The site on Protein SCO1/2 from Methylomagnum ishizawai poses a problem of mixed chemistry. Exposed arginines, nonpolar strand residues and loops bearing hydroxyl groups lie side by side, and a 63-residue helical minibinder must accommodate them all at once. Every structure and binding outcome here is computed, not measured.

Target sequence: MLCACLAIAAGLSRCQPPQGALPELRSGVLLPRPRPLDPAGLVLDDGAPLADFLGRGWWTVVFTGYTHCPDACPTTLAQLARARSLPGAGGVRVLFLSVDPGRDTPERLGLYVRHFDPGFRAATGPAGRVAAFVAGLGAAFQQVGDGGNYRVDHSTALILVDPLGRLAGYLTPPFTPETLAADLGAVAAMP

Starting binder: YSEEFEEMYYIFKQMAKKRKRNGGNFDDLFIDMKIFSKQFDDEEEAKELRKELEKFFYKIKKR

Computed backbone of the complex, before any changes:
């Protein structure tokens, strides 16, 4: 593959890396063209802006969920924690994005995710900003029921965010710690 | 079809194939596809995307 920066006489852009075939993942699908994301207005579990965290040279797995989720969220977080203990996968960050900011405070989210892995982070924010960000991930959520005992239906695929903070792909269930670790390791090894 | 249509069709087809290979169910993938398709600017393309993906999902689910 030829370098895309053939005309550099004016001091223009750097040579881009060759566009190679994307790795074949066990449960994952990578976008041919990563898409920009807008984390503005969202905050991490410690109150810091999400914009200062996403990308920044790291791959991040984003899991959309909420703390009142009775089964799928804790199961997936436990699988991610076990996967991160396997060879090759420890360099990928995990972000739990709450789609239920009315019940999930940043402090509660932090306590929740650290129960599974002390390195996990969480984020949420004003409901409109959460909805916009989740739409940008290519995912969705919907409150079902009313009153204080509602649930939130949400996408079960995990979202891959690349080191530049862009939407780069998805991992689709079912998961095991082994298939997660293999896919995360393959993604982290990409040039 | 638009570039957005082709890309989303590819992504959801690949997710369905991987769920089939790995023994997963498709129920939430149908829901995700319907919700995601509502974000298309072109409602006629969104309807066509849903129609084509539903056909594919049912076909691969029954294999």
């Amino acid at each position: 593959m030829l370098c895309a920066c053939l005309a550099i006489a004016a001091g223009l852009s750097r040579c881009q890396p060759p566009q190679g075939a994307l790795p074949e993942l066990r449960s994952g699908v990578l976008l041919p063209r990563p898409r920009p994301l807008d984390p503005a207005g969202l905050v991490l579990d410690d109150g810091a802006p999400l914009a200062d965290f996403l990308g920044r040279g790291w791959w991040t797995v984003v899991f959309t969920g909420y703390t009142h989720c009775p089964d799928a969220c804790p199961t997936t977080l436990a699988q991610l924690a076990r996967a991160r203990s396997l060879p090759g996968a420890g360099g990928v960050r995990v972000l739990f994005l709450s789609v239920d900011p009315g019940r999930d405070t940043p402090e509660r989210l932090g306590l929740y995710v650290r129960h599974f892995d002390p390195g996990f982070r969480a984020a949420t924010g004003p409901a409109g900003r959460v909805a916009a960000f989740v739409a940008g991930l290519g995912a969705a959520f919907q409150q079902v029921g009313d009153g204080g005992n509602y649930r939130v239906d949400h996408s079960t695929a995990l979202i891959l965010v690349d080191p530049l903070g862009r939407l780069a792909g998805y991992l689709t269930p079912p998961f095991t710690p082994e298939t997660l670790a293999a896919d995360l390791g393959a993604v982290a090894a990409m040039p | 079809y638009s570039e957005e249509f082709e890309e989303m069709y590819y992504i959801f087809k690949q997710m369905a194939k991987k769920r089939k290979r790995n023994g997963g169910n498709f129920d939430d993938l149908f829901i995700d596809m319907k919700i995601f398709s509502k974000q298309f600017d072109d409602e006629e393309e969104a309807k066509e995307l849903r129609k084509e993906l539903e056909k594919f999902f049912y076909k691969i689910k029954k294999r």

Initially, the binder's first helix runs from the target's R33 and R35, across V29, L31 and Y170, to T172 and P174. Its second helix lies against target G138, A140, S155 and T156. Each candidate is built on the incumbent, the best design so far, and compared with it.

## Candidate 1

With E to R at position 7, D to K at 32 and F to L at 36, the variant is expected to bind far more weakly. No reliable pose emerges. The mutations remove a salt bridge to target R35, a hydrogen bond to S155 and an aromatic ring resting on G138, and their effects cannot be separated.

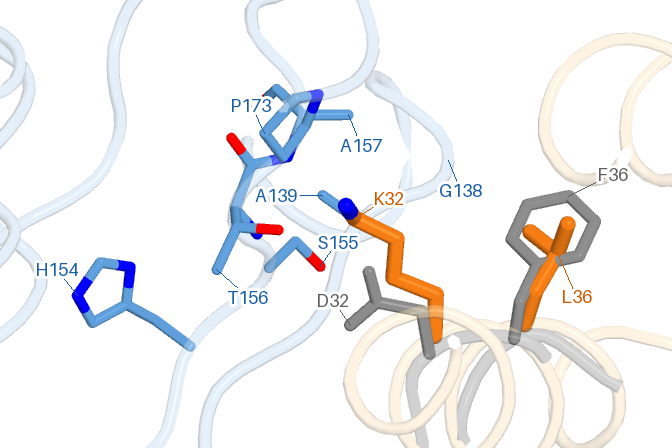
D to K at 32 and F to L at 36, overlaid on the incumbent's pose near target S155 and G138, with old side chains gray, new ones orange and target residues blue. Throughout, dashed lines are the polar contacts of just the one model drawn; the description keeps to bonds found in a majority of the models.

## Candidate 2

Where R to L is made at position 19, predicted affinity drops. The arginine hydrogen-bonds to target T156 and T172 and lies against P173. Leucine cannot serve those hydroxyls, which probably explains the loss, although no dependable pose is available.

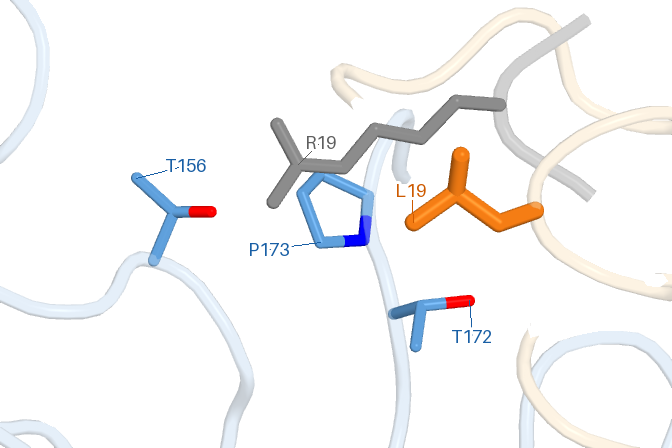
R to L at 19, with target T156, T172 and P173.

## Candidate 3

Modelled binding deteriorates sharply after E to K at position 7, Y to A at 10 and I to A at 11. The binder cannot be placed with confidence. Lysine would put positive charge near target R35, while alanine at 11 would cover less of L31 and Y170. The tyrosine only grazed the target.

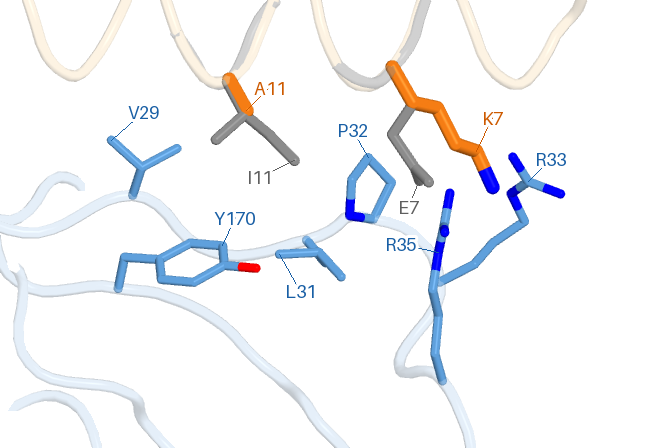
E to K at 7 and I to A at 11, overlaid on the incumbent's pose near target R35, L31 and Y170.

## Candidate 4

Our model suggests that E to R at position 7, I to S at 11 and D to S at 32 greatly hinder recognition. Again the pose is uncertain. Every candidate with a base at 7 has fared badly, consistent with repulsion from the target's arginines, but none isolates it. Here a hydroxyl also replaces hydrocarbon facing target L31.

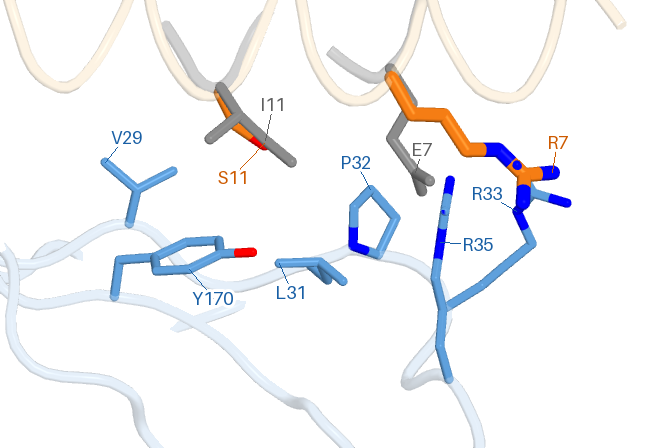
E to R at 7 and I to S at 11, overlaid on the incumbent's pose near target R35, L31 and Y170.

## Candidate 5

According to the prediction, I to V at position 11 and I to A at 35 make the binder better at holding the target. Valine keeps target L31 and Y170 and adds V29, while alanine still meets A140. Binder E4 gains a salt bridge to R35, though binder R19 loses its bond to T156. Smaller nonpolar groups may let the helices seat better. This becomes the incumbent.

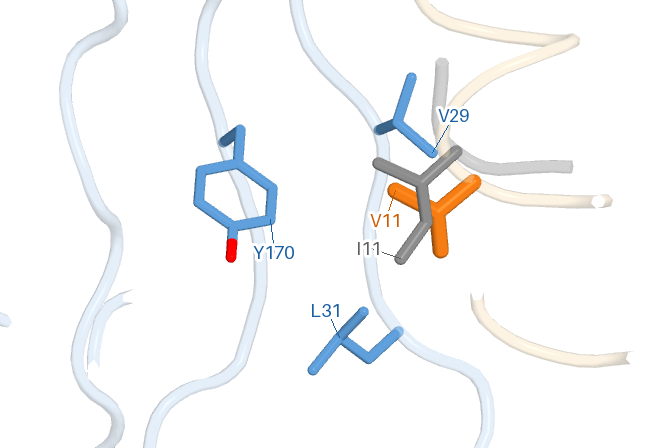
I to V at 11, with target V29, L31 and Y170.

## Candidate 6

The variant with I to M at position 31 and Q to L at 39 is predicted to bind more strongly. Isoleucine scarcely reached target A140, whereas the longer, flexible methionine spans A140, D153 and S155. Leucine gives up glutamine's hydrogen bond to the A135 backbone, but covers G136 and G138, and its own backbone bonds to R35. Broader packing plausibly accounts for the gain, and both mutations are kept.

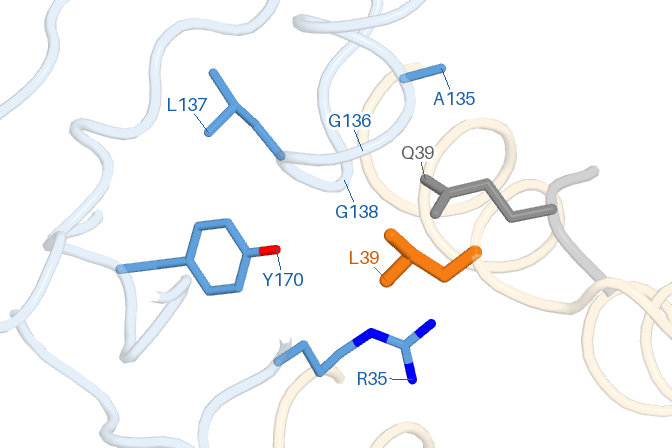
Q to L at 39, with target R35, A135, G136 and G138.

## Candidate 7

Where E to A at position 4 and F to R at 36 are made, expected affinity falls. Alanine forfeits the salt bridge to target R35. Arginine retains contact with G138 and Y170 and adds a hydrogen bond to the latter, but brings charge to a spot that held a nonpolar ring. Either mutation could be responsible.

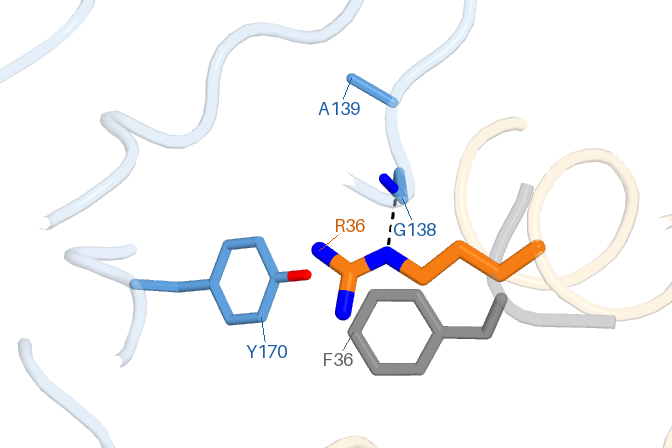
F to R at 36, with target G138, A139 and Y170.

## Candidate 8

Predicted binding worsens greatly after E to G at position 4, M to Q at 15 and L to Y at 39. With no trustworthy pose, the causes are conjectural. Glycine removes the partner of target R35, glutamine is more polar than the methionine that covered V29, Y170 and T172, and tyrosine may crowd G136 and G138.

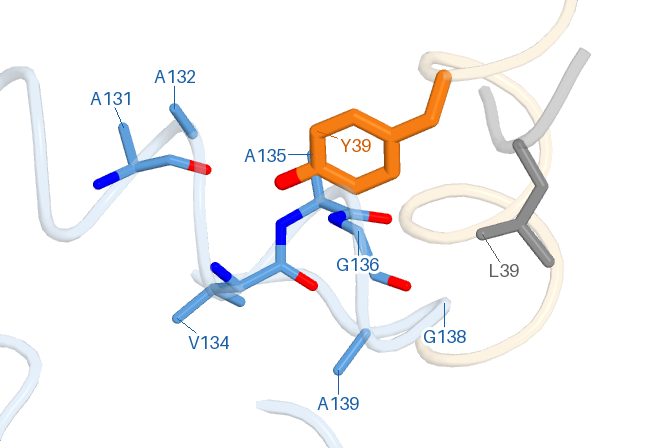
L to Y at 39, overlaid on the incumbent's pose near target A135, G136 and G138.

## Candidate 9

Our model suggests that E to D at position 4 leaves recognition essentially unchanged. The shorter acid still pairs with target R35 and also engages R33, so charge seems to matter more than length here. The incumbent stays.

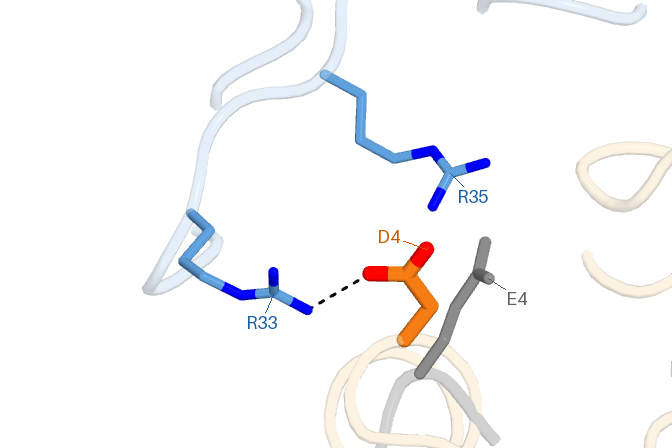
E to D at 4, with target R33 and R35.

## Candidate 10

E to R at position 3, with E to D at both 4 and 7, is predicted to improve the binder's hold. D4 keeps the salt bridge to target R35, D7 keeps the one that position 7 now makes to R33, and binder Y10 gains contact with P32. R3 lies against target R33 and forms a backbone hydrogen bond to it, but replaces attraction with like charge. These contacts do not clearly explain the gain. All three mutations are carried forward.

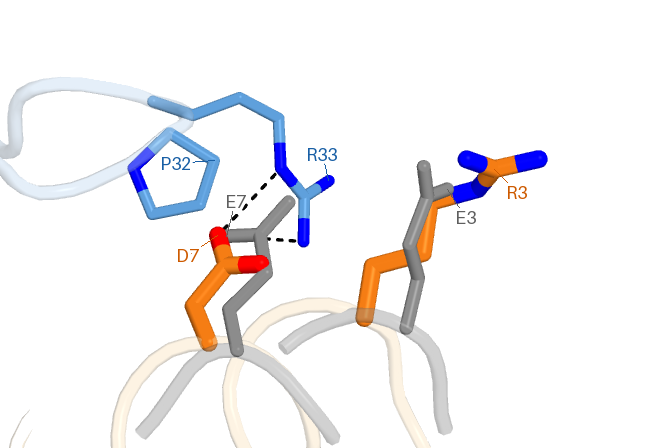
E to D at 7 and E to R at 3, with target P32 and R33.

## Candidate 11

The variant with D to T at position 32 and S to A at 37 is expected to bind much more weakly. Threonine touches target A139 and hydrogen-bonds to S155, which the aspartate now only brushed. Position 37 makes no lasting contact either way. However, binder M31 loses S155, and A35 loses G138 and A139, suggesting that the second helix sits less well.

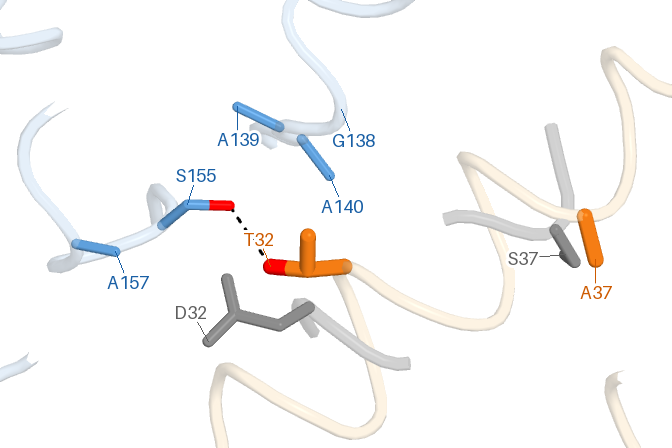
D to T at 32 and S to A at 37, with target A139 and S155.

## Candidate 12

Where F to L is made at position 26, computed affinity climbs. Neither side chain steadily touches the target, so contacts offer no explanation, though packing within the binder may change. This is the new incumbent.

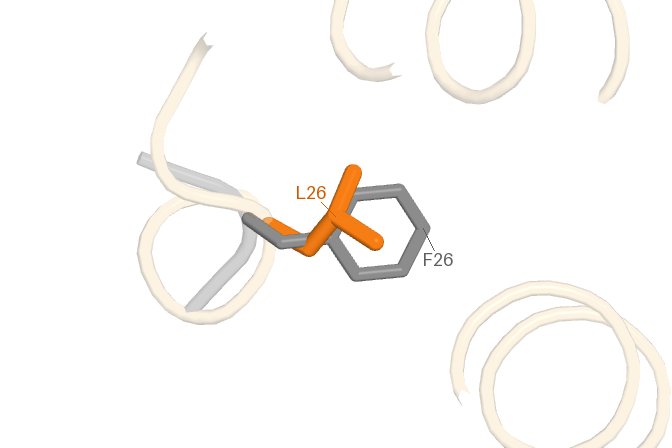
F to L at 26, with no target residue close enough to draw.

## Candidate 13

Modelled binding remains comparable after K to N at position 38 and E to I at 54. These positions, on the second and third helices, have no steady target partners before or after. Neither mutation is adopted.

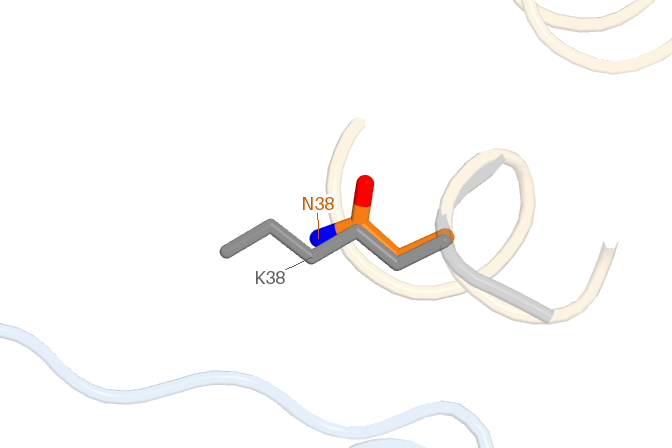
K to N at 38, with no target residue close enough to draw.

## Candidate 14

Our model suggests that K to A at position 62 has little effect on recognition. This end of the third helix does not engage the target. Binder N22 loses its hydrogen bond to the target's R26 backbone at no evident cost, and the incumbent stands.

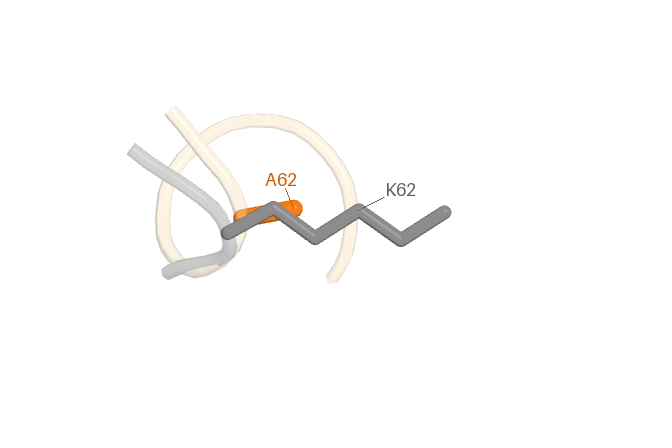
K to A at 62, with no target residue close enough to draw.

## Candidate 15

According to the prediction, K to L at position 17, R to V at 19 and M to P at 33 make the binder far worse at holding the target. Valine touches target T172 but loses arginine's hydrogen bonds to it and to T156. Positions 17 and 33 are outside the interface, though proline can distort a helix.

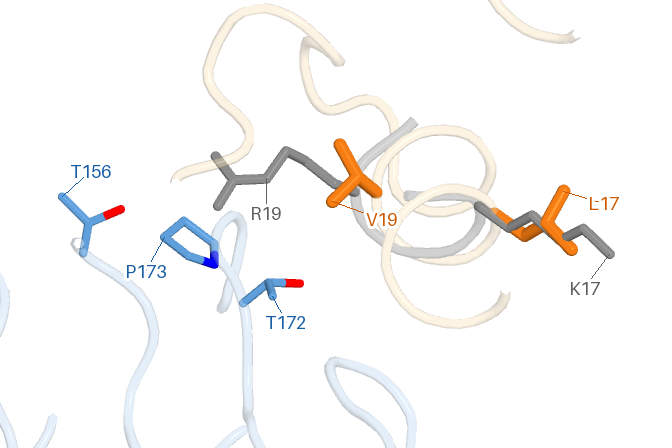
R to V at 19 and K to L at 17, with target T156, T172 and P173.

## Candidate 16

The variant with only K to L at position 17 and R to V at 19 is predicted to bind more weakly. The decline is smaller without the proline. The threonine hydrogen bonds from position 19 again vanish, and binder M31 loses target A140, D153 and H154. Given candidate 2, removal of the arginine is the likelier cause.

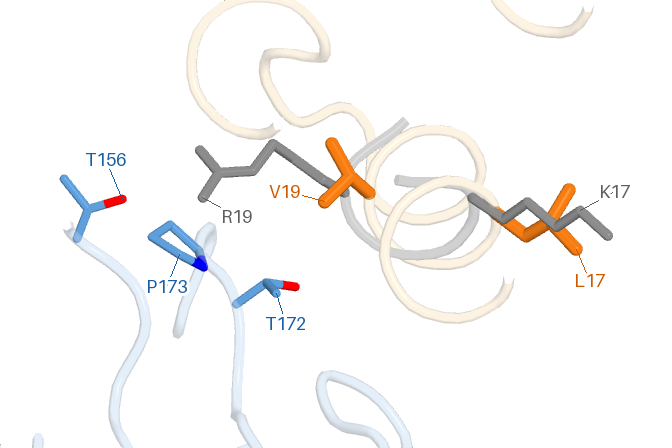
R to V at 19 and K to L at 17, beside target T156, T172 and P173.

## Candidate 17

Where M to P at position 33 is made alone, predicted affinity plunges. Neither residue contacts the target, but proline lacks the backbone NH that a helix needs. It probably deforms the second helix, consistent with binder M31 losing target S155 and A35 losing G138.

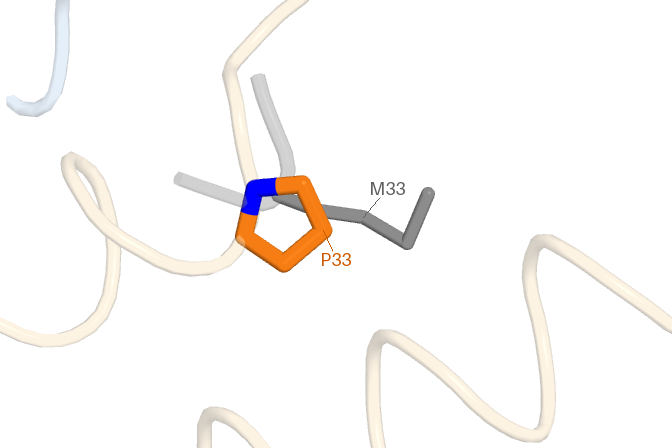
M to P at 33, with no target residue close enough to draw.

## Candidate 18

Computed binding stays about level after E to I at position 54 alone. The position remains clear of the target, and binder N22's bond to the R26 backbone again seems dispensable. The mutation is not retained.

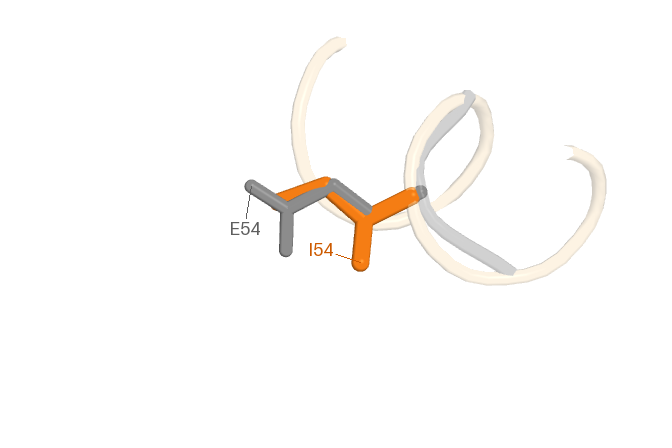
E to I at 54, with no target residue close enough to draw.

## What the site asks of a binder

The best design is candidate 12, which carries the mutations of candidates 5, 6 and 10 as well as its own. It has a confidently modelled interface and is predicted to bind far better than the starting binder.

Final binder: YSRDFEDMYYVFKQMAKKRKRNGGNLDDLFMDMKAFSKLFDDEEEAKELRKELEKFFYKIKKR

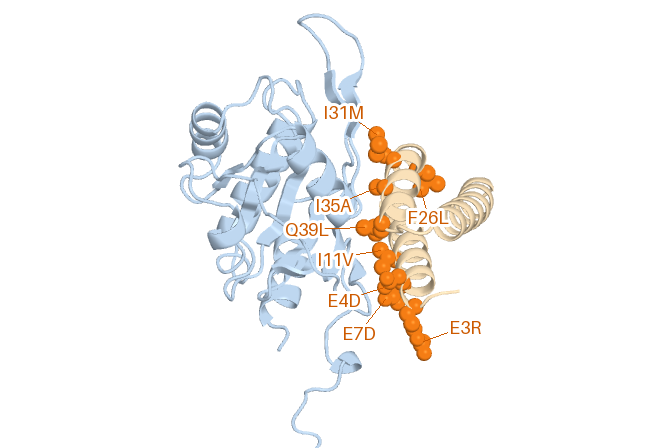
The final complex, with the target pale blue, the binder pale orange and side chains that differ from the start as orange spheres.

On the first helix, the predictions favor acids at 4 and 7 facing target R35 and R33, with arginine tolerated at 3. They favor nonpolar V11 and M15 over target V29 and Y170, and arginine at 19 to hydrogen-bond with T156 and T172. Binder K18 adds bonds to the target backbone, but is never varied.

On the second helix, they favor nonpolar residues fitted to the target's glycine- and alanine-rich stretch: a long methionine at 31, a small alanine at 35, phenylalanine at 36 and leucine at 39. Leucine at 26 helps for reasons the contacts leave open.

The clearest things to avoid are an aliphatic residue at 19 and proline at 33. The predictions also disfavor bases at 7, loss of the acid at 4 or 32, and polar replacements in the nonpolar patches, although those warnings rest on combined mutations.